Side chains at the interface of a minibinder and a HicA family toxin

An arginine near the C-terminus of the target, at the end of a helix, is the most distinctive residue of this site: the starting binder meets it with hydrophobic side chains and with hydrogen bonds from its backbone. The target is the HicA family toxin of a type II toxin-antitoxin system from Acinetobacter baumannii, and the binder is a 93-residue miniprotein.

Target sequence: MRQLSKNKVINKLANELIDQYGWTLRPKRNSPHNVIVDPNTHYSYPIPHSPSCWRAEKNWVAGIRKIMRGVRP

Starting binder sequence: SKSALLRLLKNGPFVINIRFKSNGVTFNVRFTEKDGKRIAVIRLGDREVRIEAKSPEEALRKTKKAVEDLLKEYKGKSGISAADLRMINFVLD

Backbone model:
Amino acid sequence: MRQLSKNKVINKLANELIDQYGWTLRPKRNSPHNVIVDPNTHYSYPIPHSPSCWRAEKNWVAGIRKIMRGVRP
Amino acid sequence: SKSALLRLLKNGPFVINIRFKSNGVTFNVRFTEKDGKRIAVIRLGDREVRIEAKSPEEALRKTKKAVEDLLKEYKGKSGISAADLRMINFVLD
């Protein structure tokens, strides 16, 4: 499993989206964050490497749910 | 939260689509409005269920029930994993 975030919940969900649900990973190379892209909506979403608190985790997960429902995060 | 999905239903038609790479199965829910009725067509693999409702609240409730019934039918028989079930529930939460 790729290390995309130090947050275990975010890292697990991000890897699952890439490996099991066809999301595309855009590695951070010239940008501050790794980015994943939903194949249905084409919306992109940055992955925080070191989110500061559980609230950041909950907000990130809610953004994934929005994207999967066709809503921009 | 629950109100976010209901709010989306109130705003008009939309589609949820998830393809499970491990087995090639697709979960799809299409919400539309026609002739004063709200219609949801739920597809899971080769199964399709159509529901009709008079309100967004009824549409959501019936959709969740139909999905629950479909998932129960697939439990332990198809290529649908426990993780895939959790993802469907996550999106419909």
């Amino acid at each position: 499993m790729r290390q995309l975030s130090k947050n275990k919940v975010i890292n697990k969900l991000a890897n699952e989206l890439i490996d099991q649900y066809g999301w595309t990973l855009r590695p951070k190379r010239n940008s501050p964050h790794n980015v994943i892209v939903d194949p249905n909506t084409h919306y992109s979403y940055p992955i925080p490497h070191s989110p500061s608190c559980w609230r950041a985790e909950k907000n990130w997960v809610a953004g994934i749910r929005k994207i999967m429902r066709g809503v921009r995060p | 939260s629950k109100s976010a999905l209901l709010r989306l239903l109130k705003n008009g038609p939309f589609v949820i689509n998830i393809r499970f790479k491990s087995n090639g199965v697709t979960f799809n829910v299409r919400f539309t409005e026609k002739d004063g009725k709200r219609i949801a067509v739920i597809r899971l693999g080769d199964r399709e269920v159509r529901i009709e409702a008079k309100s967004p609240e009824e549409a959501l409730r019936k959709t969740k029930k139909a999905v629950e019934d479909l998932l129960k039918e697939y439990k332990g028989k198809s290529g649908i994993s426990a993780a895939d079930l959790r993802m469907i529930n996550f999106v419909l939460d």

All structures and outcomes described here are computed predictions, and none comes from a laboratory measurement.

The arginine is target Arg69. Before it lies a helical surface formed by Val61, Ile64, Arg65 and Met68, and the site also includes target Gln20, Tyr21, Asn40 and Val71. The binder covers it with its first helix, first strand, third helix and nearby loops. Each variant is made from and compared with the template, meaning the best design so far.

Lys21Tyr changes a binder loop residue that rests against target Gln20 and shares a backbone-to-backbone hydrogen bond with it. The substitution is predicted to be harmless but no help, so the template stays. The tyrosine makes no lasting contact, and the binder shifts: its Leu5 and Leu8 leave the target, its Phe14 and Glu33 reach target Arg69, and its Ile16 meets target Met68. These gains may offset the losses.

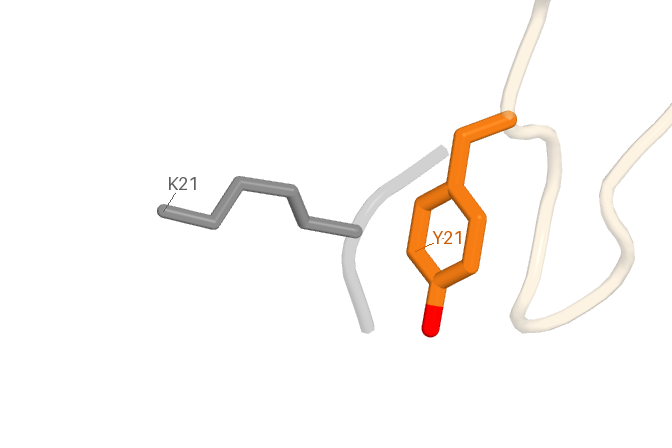
Lys21Tyr, with the old binder laid onto the new pose, the old side chain gray and the new one orange; target residues, blue in close-ups, are too distant to appear here. Only one of the repeated predictions is pictured each time, with dashes for its possible hydrogen bonds; a bond that most other predictions lack is treated as absent in the text.

Phe90Tyr adds a hydroxyl to a ring in the binder's third helix that lies against target Val61, Ile64, Arg65 and Met68. The variant is predicted to bind far worse and is dropped. It cannot be placed reliably on the target, so its contacts are unknown. A likely difficulty is burying a polar group against a largely hydrophobic patch.

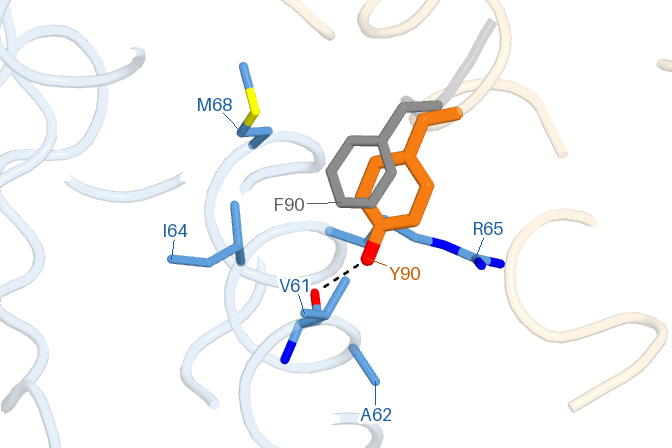
Phe90Tyr with target Val61, Ala62, Ile64, Arg65 and Met68.

Lys21His puts an imidazole in place of the binder lysine beside target Gln20. Predicted affinity is lower, and lysine remains. Histidine preserves the backbone hydrogen bond and touches target Tyr21 and Gly22 as well as Gln20, so the contacts do not explain the loss.

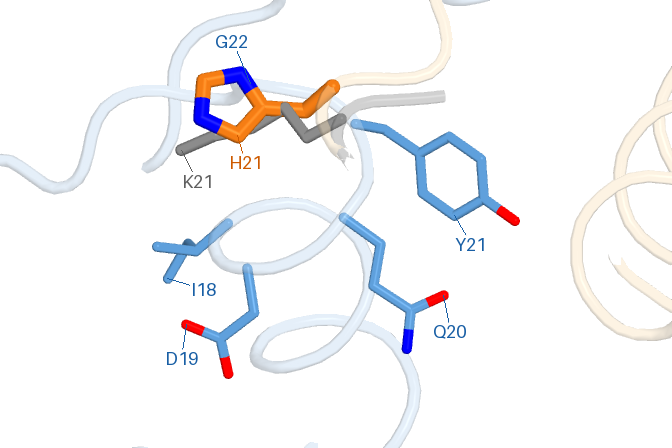
Lys21His with the target stretch from Ile18 to Gly22.

Val91Trp enlarges a third-helix residue of the binder that sits on target Met68 and hydrogen bonds through its backbone to Arg69. This variant underperforms by a wide margin in silico and is set aside. No dependable arrangement of the complex emerges, plausibly because the indole is too large for the space valine occupies.

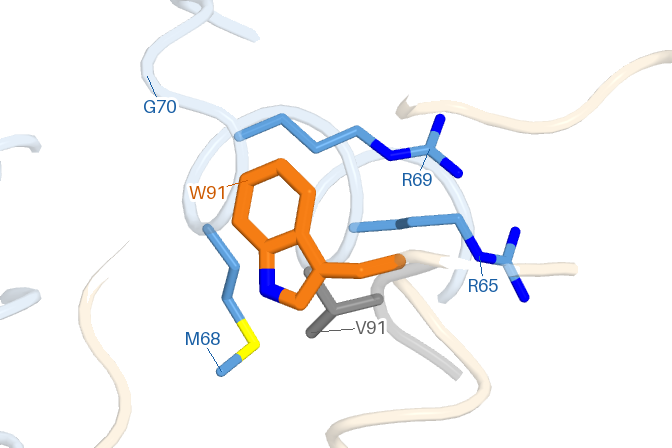
Val91Trp laid onto the earlier design's pose, with target Arg65, Met68, Arg69 and Gly70.

Ile16Ser places a small polar residue in the binder's first strand, where isoleucine leans on target Arg69. It is predicted to be harmful and is not kept. Serine touches target Met68 and hydrogen bonds to its backbone. The binder also moves, bringing its Phe14 onto target Thr41, Tyr43 and Ile67 while its Leu5 and Leu8 lose their contacts. Isoleucine may therefore help hold the binder in position around Arg69.

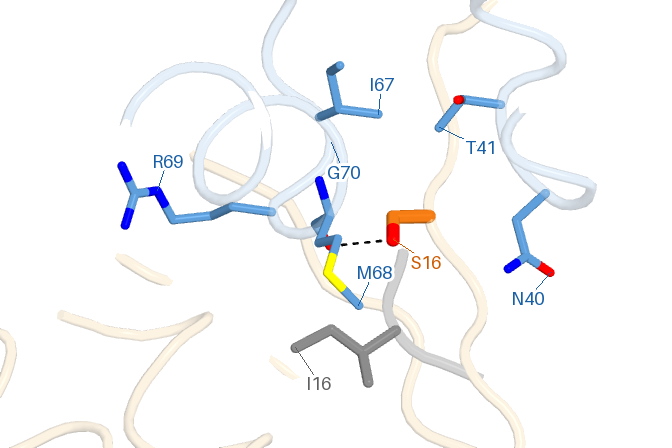
Ile16Ser, with the old binder laid onto the new pose, near target Asn40, Thr41, Ile67, Met68 and Arg69.

Phe90Leu trades the binder's ring on the Val61 and Ile64 patch of the target for a smaller aliphatic group. Predicted affinity is much lower, so phenylalanine stays. The variant's position on the target is uncertain. Hydrophobicity alone seems insufficient here, and the size and flat shape of the ring probably matter too.

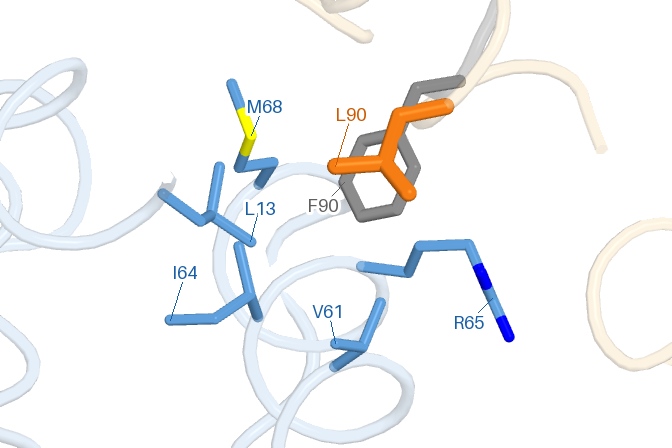
Phe90Leu with target Leu13, Val61, Ile64, Arg65 and Met68.

Leu8Gln introduces an amide in the binder's first helix, where leucine contacts target Arg69 and Val71. The variant is predicted to bind better and becomes the template. Glutamine still lies against Val71 and adds a hydrogen bond to the backbone of Arg69. The likely benefit is that its methylene groups retain some packing while its tip satisfies a polar group that leucine cannot.

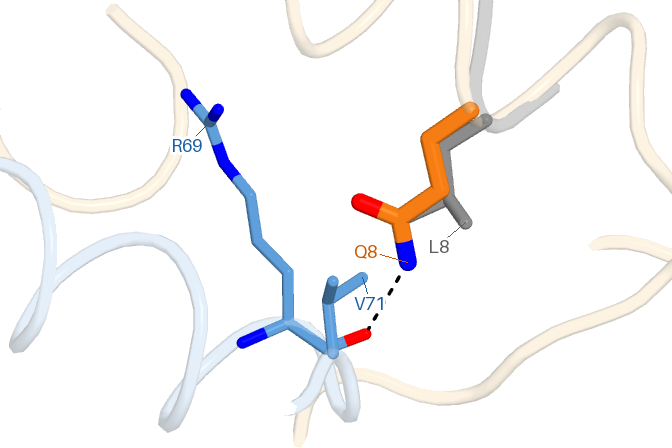
Leu8Gln with target Arg69 and Val71.

Ser22Arg lengthens a binder loop residue that only grazes target Gln20. It outperforms the template in silico and is carried forward together with Gln8. Arginine now lies against Gln20, suggesting that its long side chain closes a gap that serine leaves open. No salt bridge appears, so reach is a better supported explanation than charge.

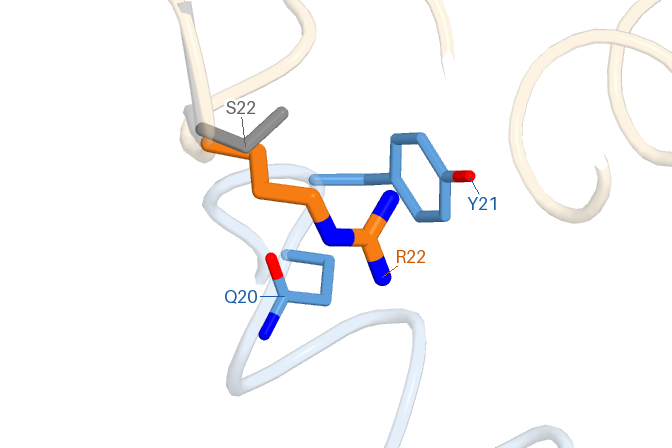
Ser22Arg with target Gln20 and Tyr21.

Ile16Met replaces the binder's branched strand residue on target Arg69 with a flexible, unbranched one. The variant is predicted to bind worse, and isoleucine is retained. Methionine still touches Arg69, and binder Phe90 picks up a contact with target Met68 that the current template lacks. Nothing in those contacts accounts for the decline, though isoleucine's branching may suit the strand better.

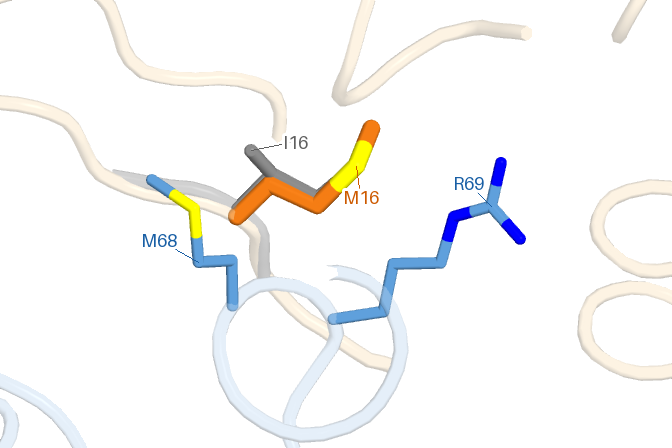
Ile16Met with target Met68 and Arg69.

Asn11Glu adds a negative charge to the binder's first helix, at a position with no persistent target contact. Predicted affinity is essentially unchanged, and the template keeps asparagine. Glutamate finds no steady partner either, probably because it is too far from the target.

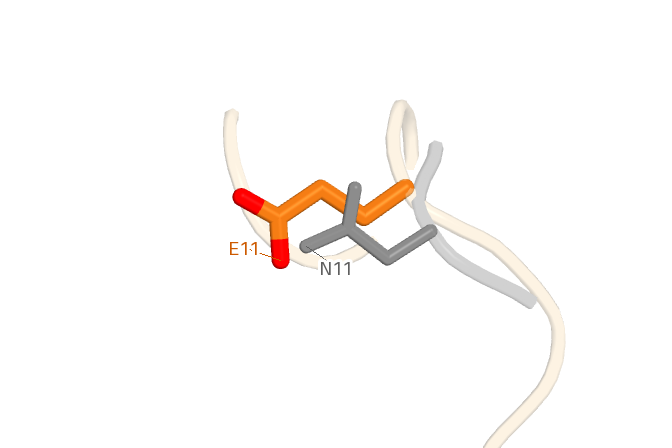
Asn11Glu, with no target residue near enough to be drawn.

Arg22Tyr exchanges the binder arginine lying on target Gln20 for an aromatic residue. The substitution is predicted to be harmful, so arginine stays. Tyrosine touches both Gln20 and Asp19 of the target and hydrogen bonds to the Asp19 backbone. The reason for the loss is unclear, and added contacts evidently do not guarantee a better prediction.

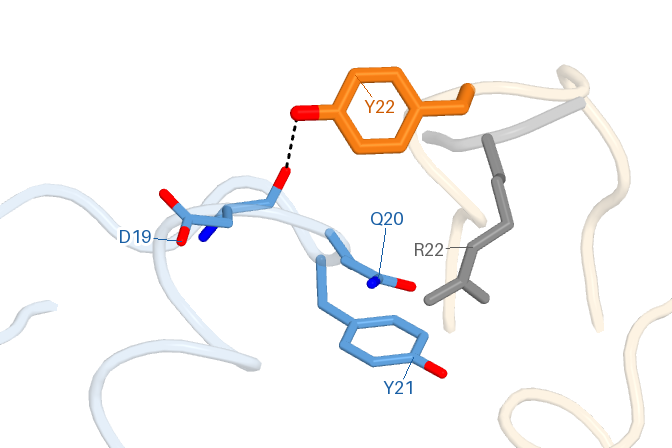
Arg22Tyr with target Asp19, Gln20 and Tyr21.

Phe90Arg brings a positive charge to the binder position that, in this template, covers target Val61, Ile64 and Arg65. The variant underperforms severely in silico and is discarded. Arginine touches target Leu13 and Arg65 but leaves Val61 and Ile64, and binder Asp93 loses its salt bridge to Arg65. A cation is probably a poor match for a hydrophobic patch beside another arginine.

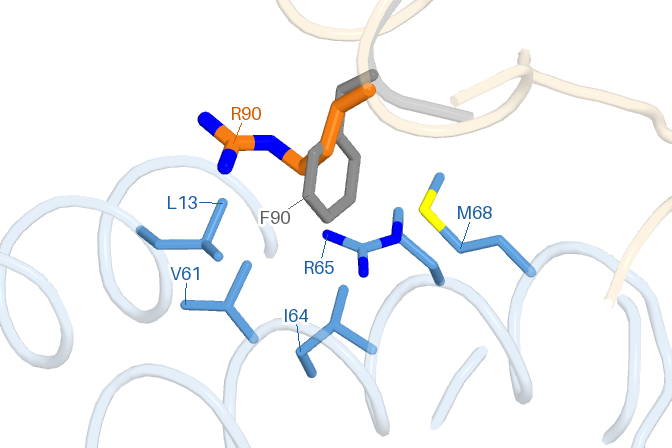
Phe90Arg with target Leu13, Val61, Ile64, Arg65 and Met68.

Gln8Met swaps in a nonpolar side chain of similar length for the binder glutamine, which touches target Arg69 and Val71 and bonds to the Arg69 backbone. Predicted affinity is far lower, and glutamine is kept. Methionine contacts the same residues without the hydrogen bond. Since leucine also trails glutamine, that bond is the likeliest source of the difference.

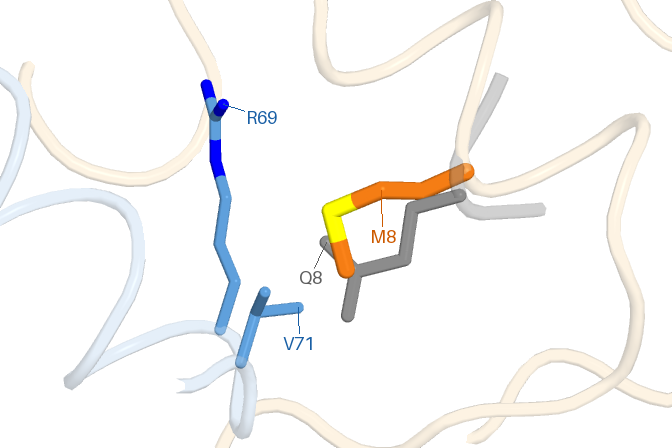
Gln8Met with target Arg69 and Val71.

Val91Ile adds one carbon to the binder residue resting on target Met68. It is predicted to be harmless, with no gain, so valine remains. Isoleucine preserves both the Met68 contact and the hydrogen bond from its own backbone to target Arg69. There seems to be room for a little extra bulk, though not for tryptophan.

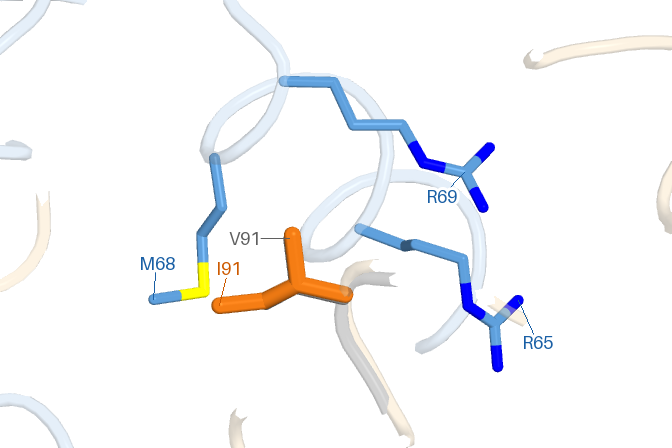
Val91Ile with target Arg65, Met68 and Arg69.

Ile16Phe puts an aromatic ring where the binder's isoleucine meets target Arg69. The variant is predicted to bind much worse and is not adopted. Despite its size, phenylalanine only brushes target Asn40, Met68 and Arg69. Taken with serine and methionine, this suggests that the position depends on isoleucine's compact, branched shape.

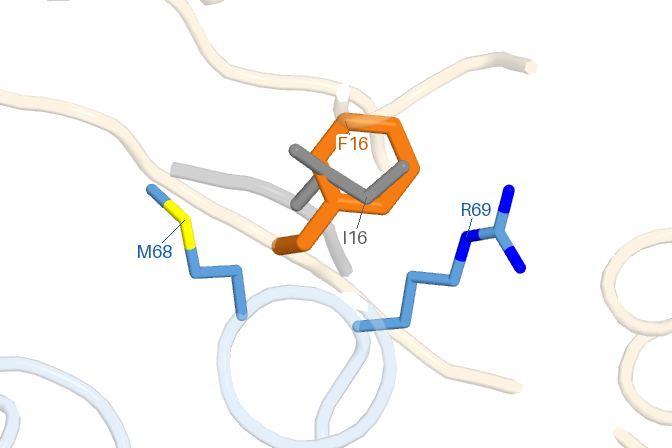
Ile16Phe with target Met68 and Arg69.

Ala83Val enlarges a residue in the binder's third helix that makes only glancing contact with target Glu16 and Tyr21. It underperforms in silico, and alanine stays. The valine backbone hydrogen bonds to Tyr21, which does not explain the result. Valine's weaker preference for helices is one possible cause.

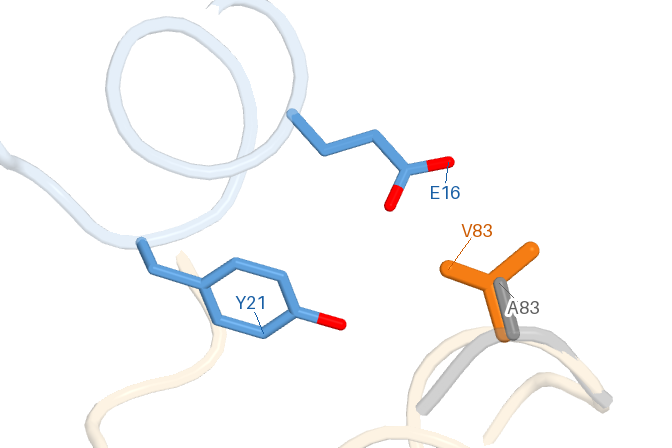
Ala83Val with target Glu16 and Tyr21.

The best design overall is Leu8Gln/Ser22Arg. It is predicted to bind far better than the starting binder, and its interface is modelled with confidence.

Final binder sequence: SKSALLRQLKNGPFVINIRFKRNGVTFNVRFTEKDGKRIAVIRLGDREVRIEAKSPEEALRKTKKAVEDLLKEYKGKSGISAADLRMINFVLD

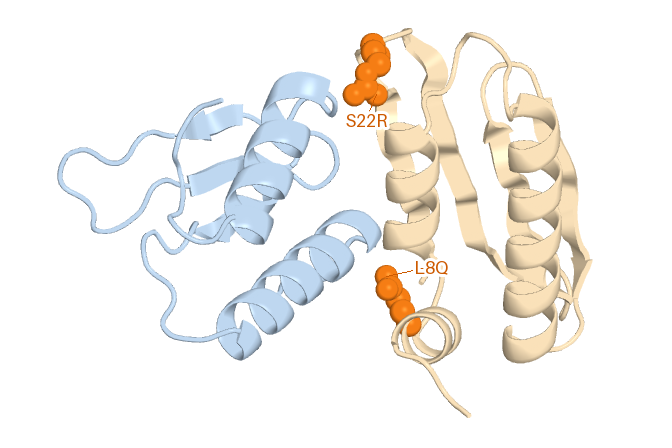
The final complex, with the target pale blue, the binder pale orange and the side chains that differ from the start as orange spheres.

Against this target, the predictions favor a binder with closely fitted hydrophobic side chains: phenylalanine at position 90 on target Val61, Ile64 and Arg65, valine or isoleucine at 91 on target Met68, and isoleucine at 16 against target Arg69. They also favor glutamine at binder position 8, which can hydrogen bond to the Arg69 backbone, and arginine at 22, which reaches target Gln20.

Other contacts complete the modelled interface, although no variant tests them directly. Binder Ile18, Phe20, Asp84 and Met87 gather around target Tyr21, binder Asn17 hydrogen bonds to target Asn40, binder Leu5 rests on target Arg69, and binder Asp93 pairs with target Arg65.

The predictions weigh most heavily against tyrosine, leucine or arginine at binder position 90, tryptophan at 91, phenylalanine at 16 and methionine at 8. They also disfavor serine or methionine at 16, histidine at 21, tyrosine at 22 and valine at 83. On the whole they favor side chains whose shape and polarity match the local surface over those that merely touch more of it.